Client: Which surface of the target does the binder cover?

Consultant: A helical stretch and the neighbouring strands and loops of an IraD/Gp25-like domain-containing protein from Enterocloster. Every structure and outcome here comes from computation, not measurement.

Client: The binder is an antibody Fv, with its heavy chain (HC) and light chain (LC) each numbered sequentially. Residues without a chain label are the target's.

Target: MDGQDYVLTIKGSPHAEKIRRSLTTLFDTRESSQPGDRDFGLSWQCLDEPPEVAESMMAMEIIRKVERYEPEAEVEDITYEYTDGKMVPHILITGKEGQNE

Starting design: VH: EVQLQESGPSLVKPSQTLSLTCSVTGDSITSNSWSWIRKFPGNKLEYMGYIHKEGKTSYHPSLKSRISITRDTSKNQYYLQLNSVTTEDTATYYCARHNYDYWGQGTSVTVSS VL: DIVLTQSPATLSVTPGDSVSLSCRASQSTGLVLHWYQQKSHESPRLLIKYAKLKASGIPSRFSGSGSGTDFTLSINSVETEDFGMYFCQQSTEFPLTFGGGTKLEIK

Predicted starting complex, target first:
């Protein structure tokens, strides 16, 4: 049973619940589906590519969209799980608070 | 901790086949994708190809006619085969996890008569 | 193929200096550019992935920036252990390619 398109882990932030809600909305939304902001969401265009390109495309999209739409969060790592041929990114997020420099 | 170790001959004659083994510990080779990279004299790095966790391979176009990457999941090893070598194939050969966070120590291979 | 051009080829510095290493791509890589350190007789070590994400265990003095075709690796207050070769590498399109490297050496 495929239940997840991604796995989101958030650590090191007192605002983890807010960040999780914000990023869940961002990642669950398809790009161009929001009339007021057509860049919001993920395109998932990488799914049409061979695995060696798809991972790079997904990482680039996730990093850029988190930077644009959730400035309190930072992508710390992205790894990939393949279940039944489906690419499932595992996205590790940290908060930017408490860290200067 | 993930560790990779290359093994194979240090000297191969021209026109022969170079065969190398990468032994992986601390990770299952079916949980990731695995690459071969080589470093020529003069510090030039060249990506050679990889084998995906599901078994599909991808090769550098310049090597596609003579390269093969395979694996043995029961031994947790993957392999490089490079046919019809020339002195231009003299290099240090590395195995690496696909995202390149872990590399083997490298094995020096000289192609010489 | 995407050609990565690193400059300078050699950078001679005194420990404590801060430095910037350049990597320029022949066409856009977006953010999919990675940085490696390789010391003599060692394998490459991943420093920075996706232009700016530090790999595990990398000291805070290392940072990366840039997007598209122009990328920079910065080292604040170089330490003696930092001398060696630095390579950039792109994964935006196949074949994956590396830059020619920058040698960081003691003045």
């Amino acid at each position: 049973m495929d239940g997840q398109d991604y796995v989101l882990t958030i650590k090191g932030s007192p605002h983890a619940e807010k960040i999780r809600r914000s990023l869940t909305t961002l990642f669950d939304t398809r790009e161009s589906s929001q009339p007021g902001d057509r860049d919001f969401g993920l395109s998932w265009q990488c799914l049409d590519e061979p695995p060696e390109v798809a991972e790079s495309m997904m990482a680039m999209e996730i990093i850029r969209k988190v930077e644009r739409y959730e400035p309190e969060a930072e992508v710390e790592d992205i790894t990939y799980e393949y279940t039944d041929g489906k690419m499932v990114p595992h996205i590790l997020i940290t908060g930017k608070e408490g860290q200067n420099e | 901790e993930v560790q990779l170790q290359e093994s194979g001959p240090s000297l191969v004659k021209p026109s022969q086949t170079l065969s190398l083994t990468c032994s992986v510990t601390g990770d299952s080779i079916t949980s990731n994708s695995w690459s071969w990279i080589r470093k020529f004299p003069g510090n030039k790095l060249e990506y050679m190809g990889y084998i995906h966790k599901e078994g599909k391979t991808s090769y550098h176009p310049s090597l596609k006619s003579r390269i093969s990457i395979t694996r043995d999941t029961s031994k947790n090893q993957y392999y490089l085969q490079l046919n019809s070598v020339t002195t231009e194939d003299t290099a240090t050969y590395y195995c690496a996890r696909h995202n390149y966070d872990y590399w083997g120590q490298g094995t020096s291979v000289t192609v010489s008569s | 193929d995407i050609v990565l051009t690193q400059s300078p080829a050699t950078l001679s510095v005194t420990p404590g200096d801060s430095v910037s290493l350049s990597c320029r791509a022949s066409q856009s890589t977006g953010l999919v550019l990675h940085w490696y350190q390789q010391k003599s007789h060692e394998s490459p070590r991943l420093l920075i992935k996706y232009a700016k994400l530090k790999a595990s265990g990398i000291p805070s003095r290392f940072s990366g920036s840039g997007s598209g075709t122009d990328f920079t690796l910065s080292i604040n207050s170089v330490e003696t252990e930092d001398f060696g070769m630095y390579f950039c590498q792109q994964s935006t399109e196949f074949p994956l390619t590396f830059g020619g490297g920058t040698k960081l050496e003691i003045k």

Each trial edits the parent, the best design so far. What about LC L31→A/Y50→K, in CDR-L1 and CDR-L2?

Consultant: The start has no reliable pose, so their contacts are unknown. The variant is predicted to bind worse and also lacks a pose to explain why.

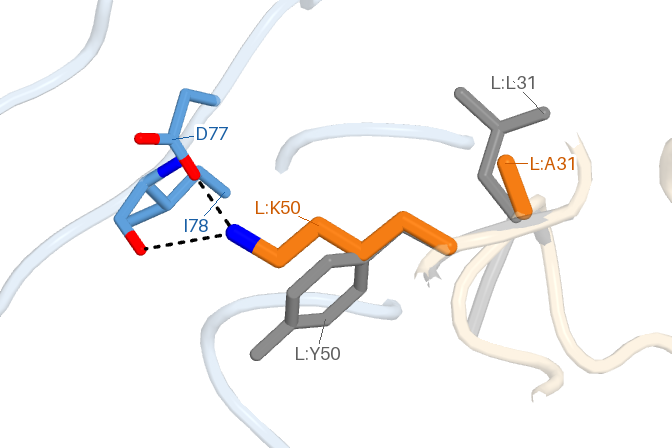
LC L31→A/Y50→K near D77 and I78, with the old binder laid onto the new pose, old side chains gray, new ones orange and target residues blue. Throughout, dashed lines are the polar contacts of just the one model drawn; a bond that most other predictions lack is treated as absent in the text.

Client: And LC V32→M/K52→N/S91→N, one edit in each LC loop, again without known contacts?

Consultant: Predicted binding is worse. Placement stays uncertain, so no cause can be assigned.

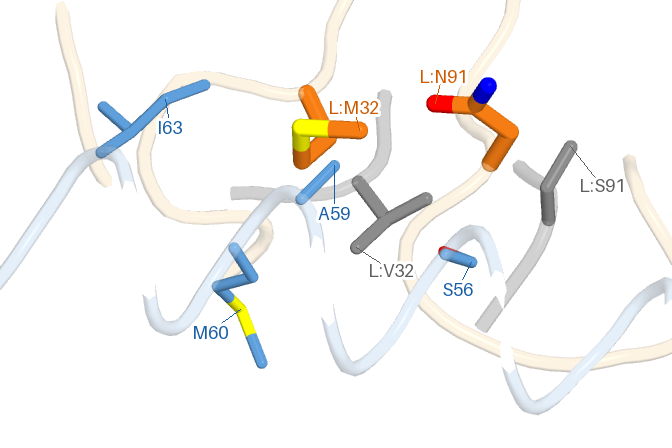
LC V32→M/S91→N near S56, A59, M60 and I63.

Client: What about LC G30→E, in CDR-L1 of the same unplaced parent?

Consultant: It is predicted to bind better and becomes the parent. A credible pose appears, with LC E30 forming a salt bridge to R64. That charge pair plausibly anchors the loop on the helix.

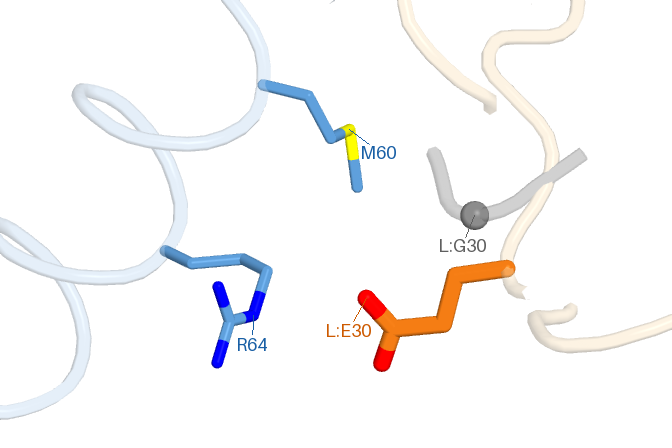
LC G30→E beside M60 and R64.

Client: Next is HC K53→L/N99→G. In CDR-H2, HC K53 hydrogen-bonds to the Y80 backbone and lies against Y82. HC N99, in CDR-H3, has no lasting contact.

Consultant: The pair is predicted to bind better and is kept. Leucine loses the hydrogen bond but stays on Y82, a suitable partner for a nonpolar side chain; glycine makes no steady contact. Elsewhere, LC E30 gains M60 and LC K49 bonds to the I78 backbone. The binder may be reseating, but neither edit is isolated.

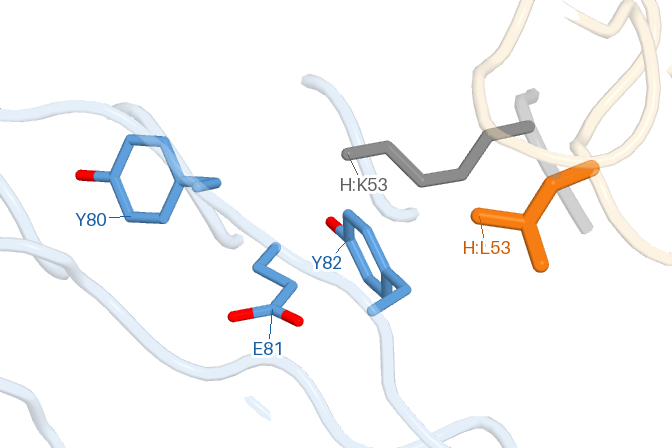
HC K53→L beside Y80, E81 and Y82.

Client: How about LC V32→Y/K49→W/K52→R? LC V32 rests on M60, framework LC K49 pairs with D77 and bonds to the I78 backbone, and LC K52 pairs with E67.

Consultant: This is predicted to bind far worse, and the pose becomes unreliable. Tryptophan cannot replace the salt bridge, and two large rings may crowd the interface, though the blame cannot be divided.

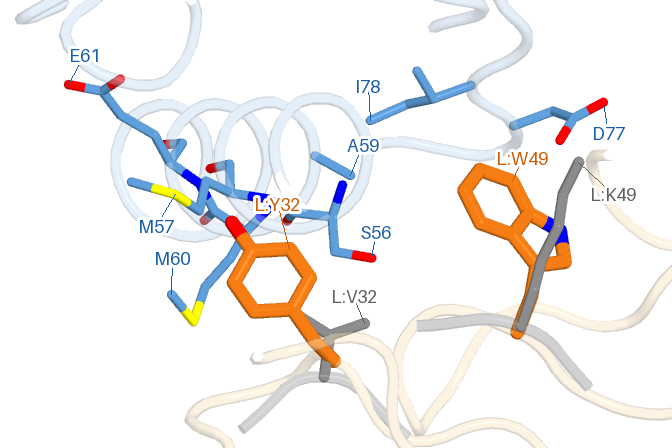
LC K49→W/V32→Y laid onto the earlier pose, near S56, M60, D77 and I78.

Client: What happens with HC Y50→F and LC Y50→F together? The HC tyrosine, in CDR-H2, touches P51; the LC one covers A59 and I63.

Consultant: Removing both hydroxyls is predicted to make binding worse. LC F50 keeps its contacts, while HC F50 slips off P51, which may contribute.

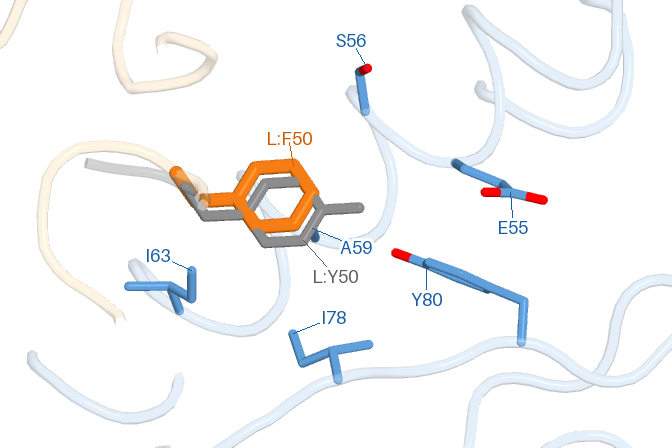
LC Y50→F near S56, A59 and I63.

Client: And LC L31→I/V32→I/T92→F? LC L31 has no stable partner, LC V32 touches M60, and LC T92, in CDR-L3, grazes V53.

Consultant: These are predicted to bind better, and all carry forward. LC I31 reaches M60 and I63, LC I32 covers S56 and M60, and LC F92 brushes V53, S56 and M60. Fuller coverage of the greasy helix face probably outweighs losing the salt bridge from LC K52 to E67.

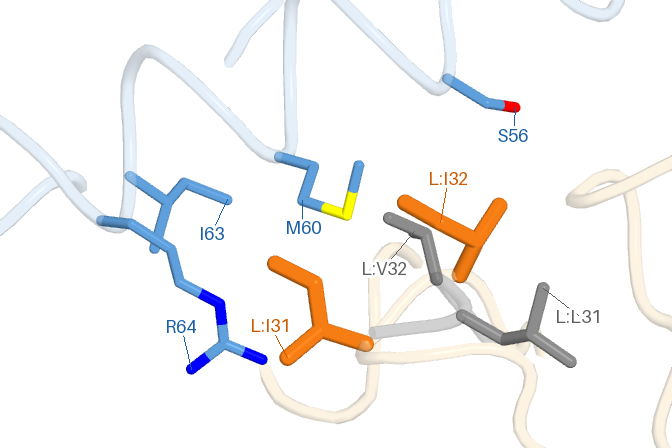
LC L31→I/V32→I around S56, M60, I63 and R64.

Client: What about HC E54→V with LC Y50→F? HC E54, in CDR-H2, skims G85, and LC Y50 sits on A59 and I63.

Consultant: The prediction is worse binding. Valine finds no steady partner. LC F50 adds S56 and LC L53 meets I63, but LC K49 loses its bond to I78. That loss may matter, though either edit could cause it.

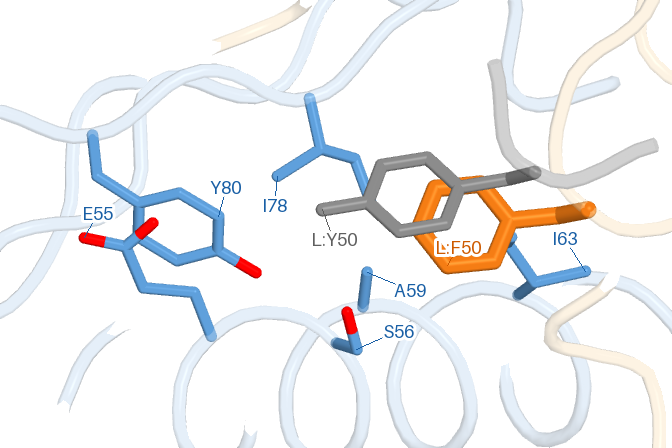
LC Y50→F near S56, A59, I63 and I78.

Client: Then HC H98→V with LC L53→I? In CDR-H3, HC H98 packs against and hydrogen-bonds to E52 and E55. In CDR-L2, LC L53 lies on E76 and D77.

Consultant: Predicted binding is about the same, so the parent stays. Valine keeps only packing on E52, and isoleucine shifts to I63. Either the histidine's bonds are worth little or the edits offset each other.

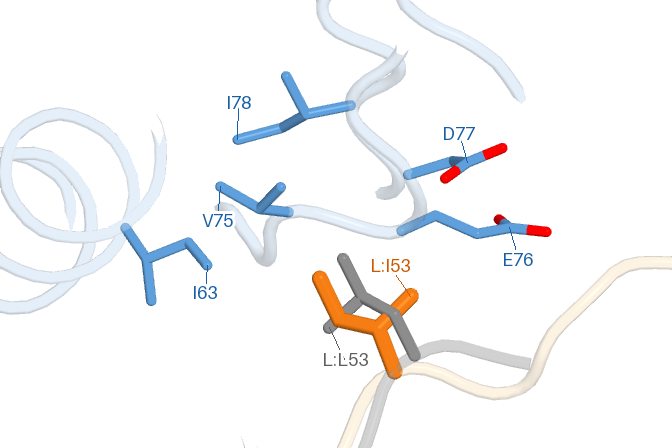
LC L53→I near I63, E76 and D77.

Client: What of HC Y50→R with LC I31→F/S91→G? HC Y50 touches P51, LC I31 covers M60 and I63, and LC S91 bonds to S56 through both side chain and backbone.

Consultant: It is predicted to bind worse, despite new salt bridges from arginine to E52 and E55, and others such as LC K52 to E67. LC F31 adds R64, and HC Y47 bonds to E52. However, HC H98 and HC Y100 lose their bonds to E52, and glycine keeps only the backbone bond to S56. The arginine may just displace existing partners.

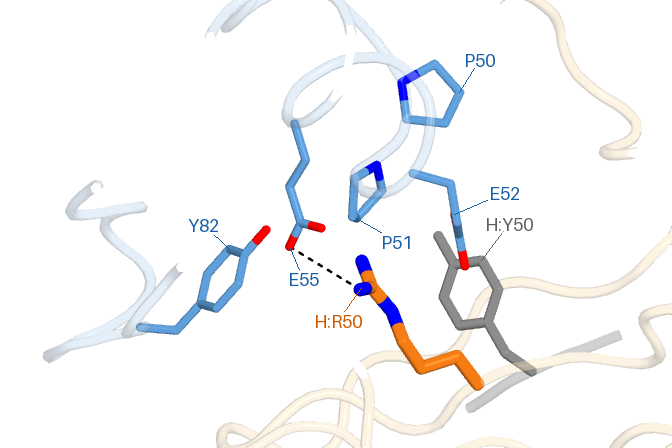
HC Y50→R beside P51, E52 and E55.

Client: And LC Y50→Q alone, replacing the ring on A59 and I63?

Consultant: Far worse binding is predicted. Glutamine holds A59 but loses I63, suggesting that a polar amide covers this nonpolar patch poorly.

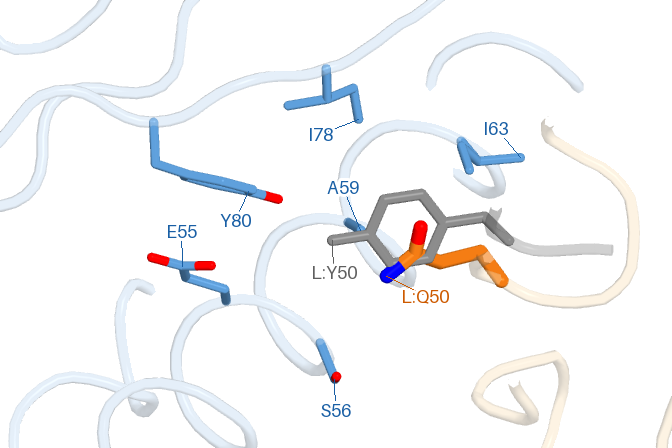
LC Y50→Q near A59 and I63.

Client: How does LC Y50→I/S91→T fare? Those residues hold A59 and I63, and S56, respectively.

Consultant: Predicted binding hardly changes, and the parent remains. Isoleucine keeps I63, and threonine preserves both bonds to S56. In this pairing, a nonpolar side chain seems able to stand in for the ring.

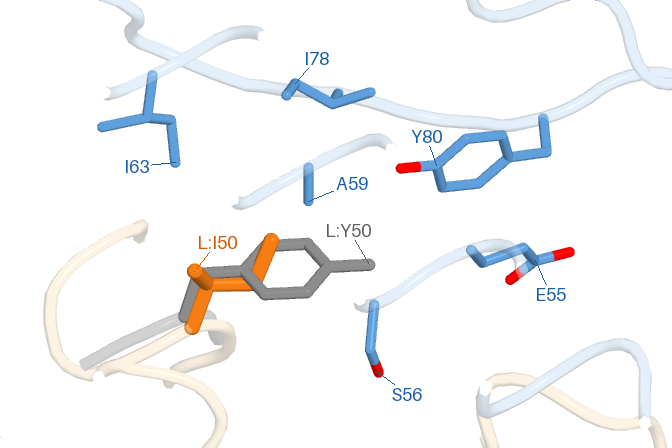
LC Y50→I near A59 and I63.

Client: What about HC H98→V/Y100→L? Both CDR-H3 residues touch and hydrogen-bond to E52, and the histidine also engages E55.

Consultant: This is predicted to bind better and becomes the parent. Valine sits on P51 and E52, leucine grazes E52, and the HC G99 backbone now bonds to that glutamate. LC Y50 gains S56, and LC L53 gains I63. Smaller side chains may let the loop settle closer.

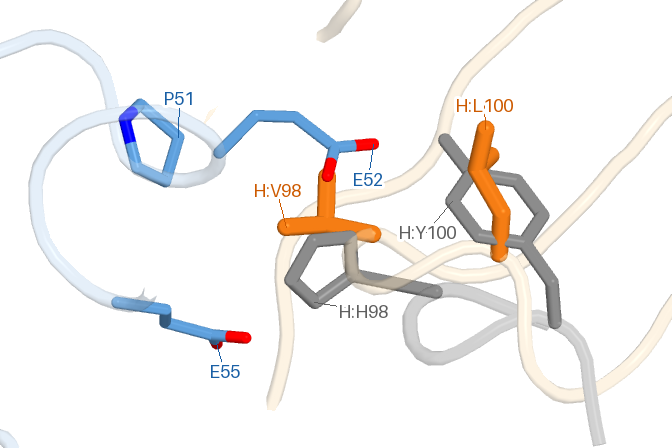
HC H98→V/Y100→L around P51, E52 and E55.

Client: And LC L53→I/L96→V? LC L53 now touches I63, V75 and E76, while LC L96, in CDR-L3, meets E52.

Consultant: Predicted binding is better, so both are kept. Isoleucine touches only I63, and valine stays on E52. The contacts do not explain the gain.

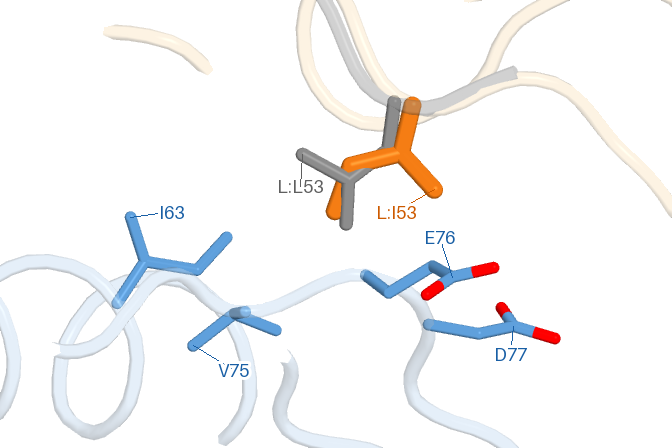
LC L53→I near I63, V75 and E76.

Client: What does LC I31→W do, where isoleucine covers M60 and I63?

Consultant: It is predicted to bind far worse. Tryptophan keeps both and adds R64, and LC S91 gains a backbone bond to S56, but LC I32 and LC F92 lose M57. The bulky ring probably pushes its neighbours out of place.

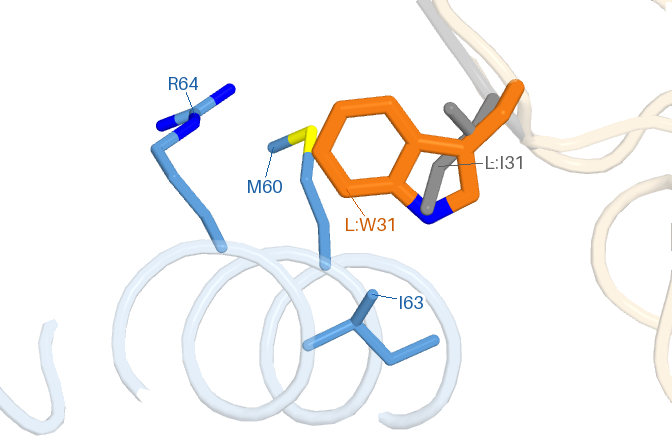
LC I31→W beside M60, I63 and R64.

Client: How about LC Y50→Q in this parent, where tyrosine covers S56, A59 and I63?

Consultant: The variant is predicted to bind worse. Glutamine touches both A59 and I63 and bonds to the S56 backbone, yet apparently cannot match the ring's broad nonpolar surface.

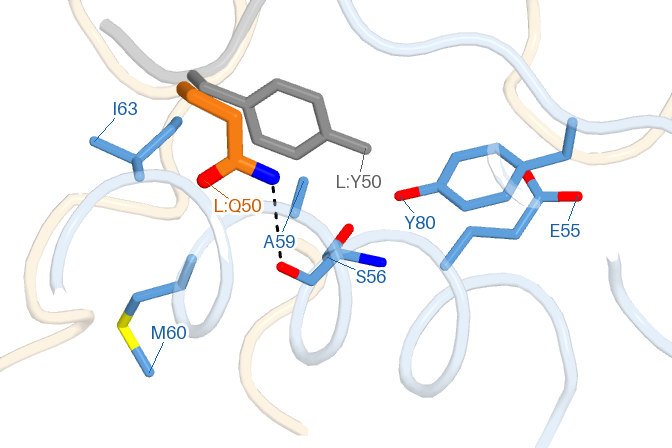
LC Y50→Q near S56, A59 and I63.

Client: And HC V98→H with LC F94→K? The valine lies on P51 and E52, and the CDR-L3 phenylalanine on P50.

Consultant: Binding is predicted to be far worse, with no dependable pose. Earlier parents tolerated the histidine, so suspicion falls on putting a charge against P50, although that edit is not isolated.

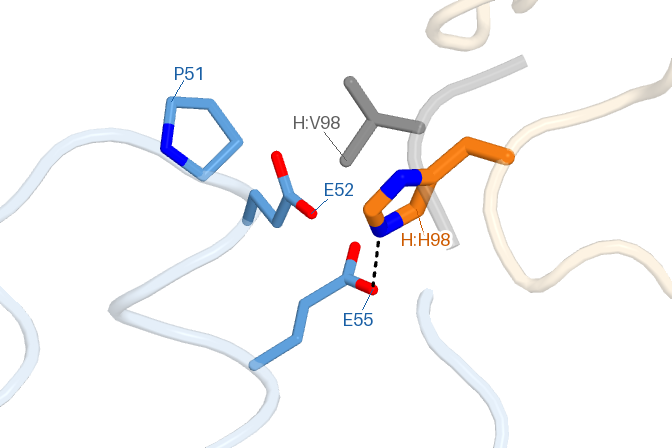
HC V98→H near P51, E52 and E55.

Client: Which design is best overall?

Consultant: The one carrying HC K53→L/H98→V/N99→G/Y100→L and LC G30→E/L31→I/V32→I/L53→I/T92→F/L96→V. It has a confident modelled interface and is predicted to bind far better than the start.

Final design: VH: EVQLQESGPSLVKPSQTLSLTCSVTGDSITSNSWSWIRKFPGNKLEYMGYIHLEGKTSYHPSLKSRISITRDTSKNQYYLQLNSVTTEDTATYYCARVGLDYWGQGTSVTVSS VL: DIVLTQSPATLSVTPGDSVSLSCRASQSTEIILHWYQQKSHESPRLLIKYAKIKASGIPSRFSGSGSGTDFTLSINSVETEDFGMYFCQQSFEFPVTFGGGTKLEIK

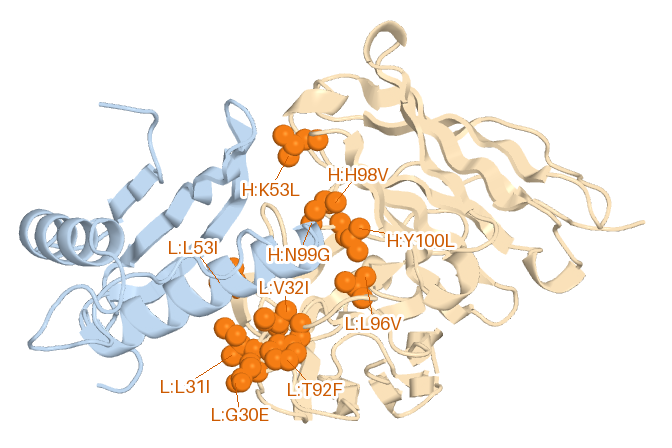
The final complex, target pale blue and binder pale orange, with side chains that differ from the start as orange spheres.

Client: So what does this target want from a binder?

Consultant: The predictions favor nonpolar coverage of the helix from S56 to I63: isoleucines at LC 31, 32 and 53, tyrosine at LC 50 and phenylalanine at LC 92. Charge pairs flank it, LC E30 with R64 and LC K49 with D77, while a small hydroxyl side chain at LC 91 bonds to S56.

They also favor rings at HC 50 and LC 94 against the prolines, and leucine at HC 53 on Y82. E52 suits compact nonpolar neighbours at HC 98, HC 100 and LC 96, with hydrogen bonds from HC Y47 and the HC G99 backbone.

Most of these preferences rest on combined edits. The clearest things to avoid are tryptophan at LC 31 and glutamine at LC 50. Replacing LC K49, LC F94 or HC Y50 also looks risky, and extra contacts alone do not ensure better predicted binding.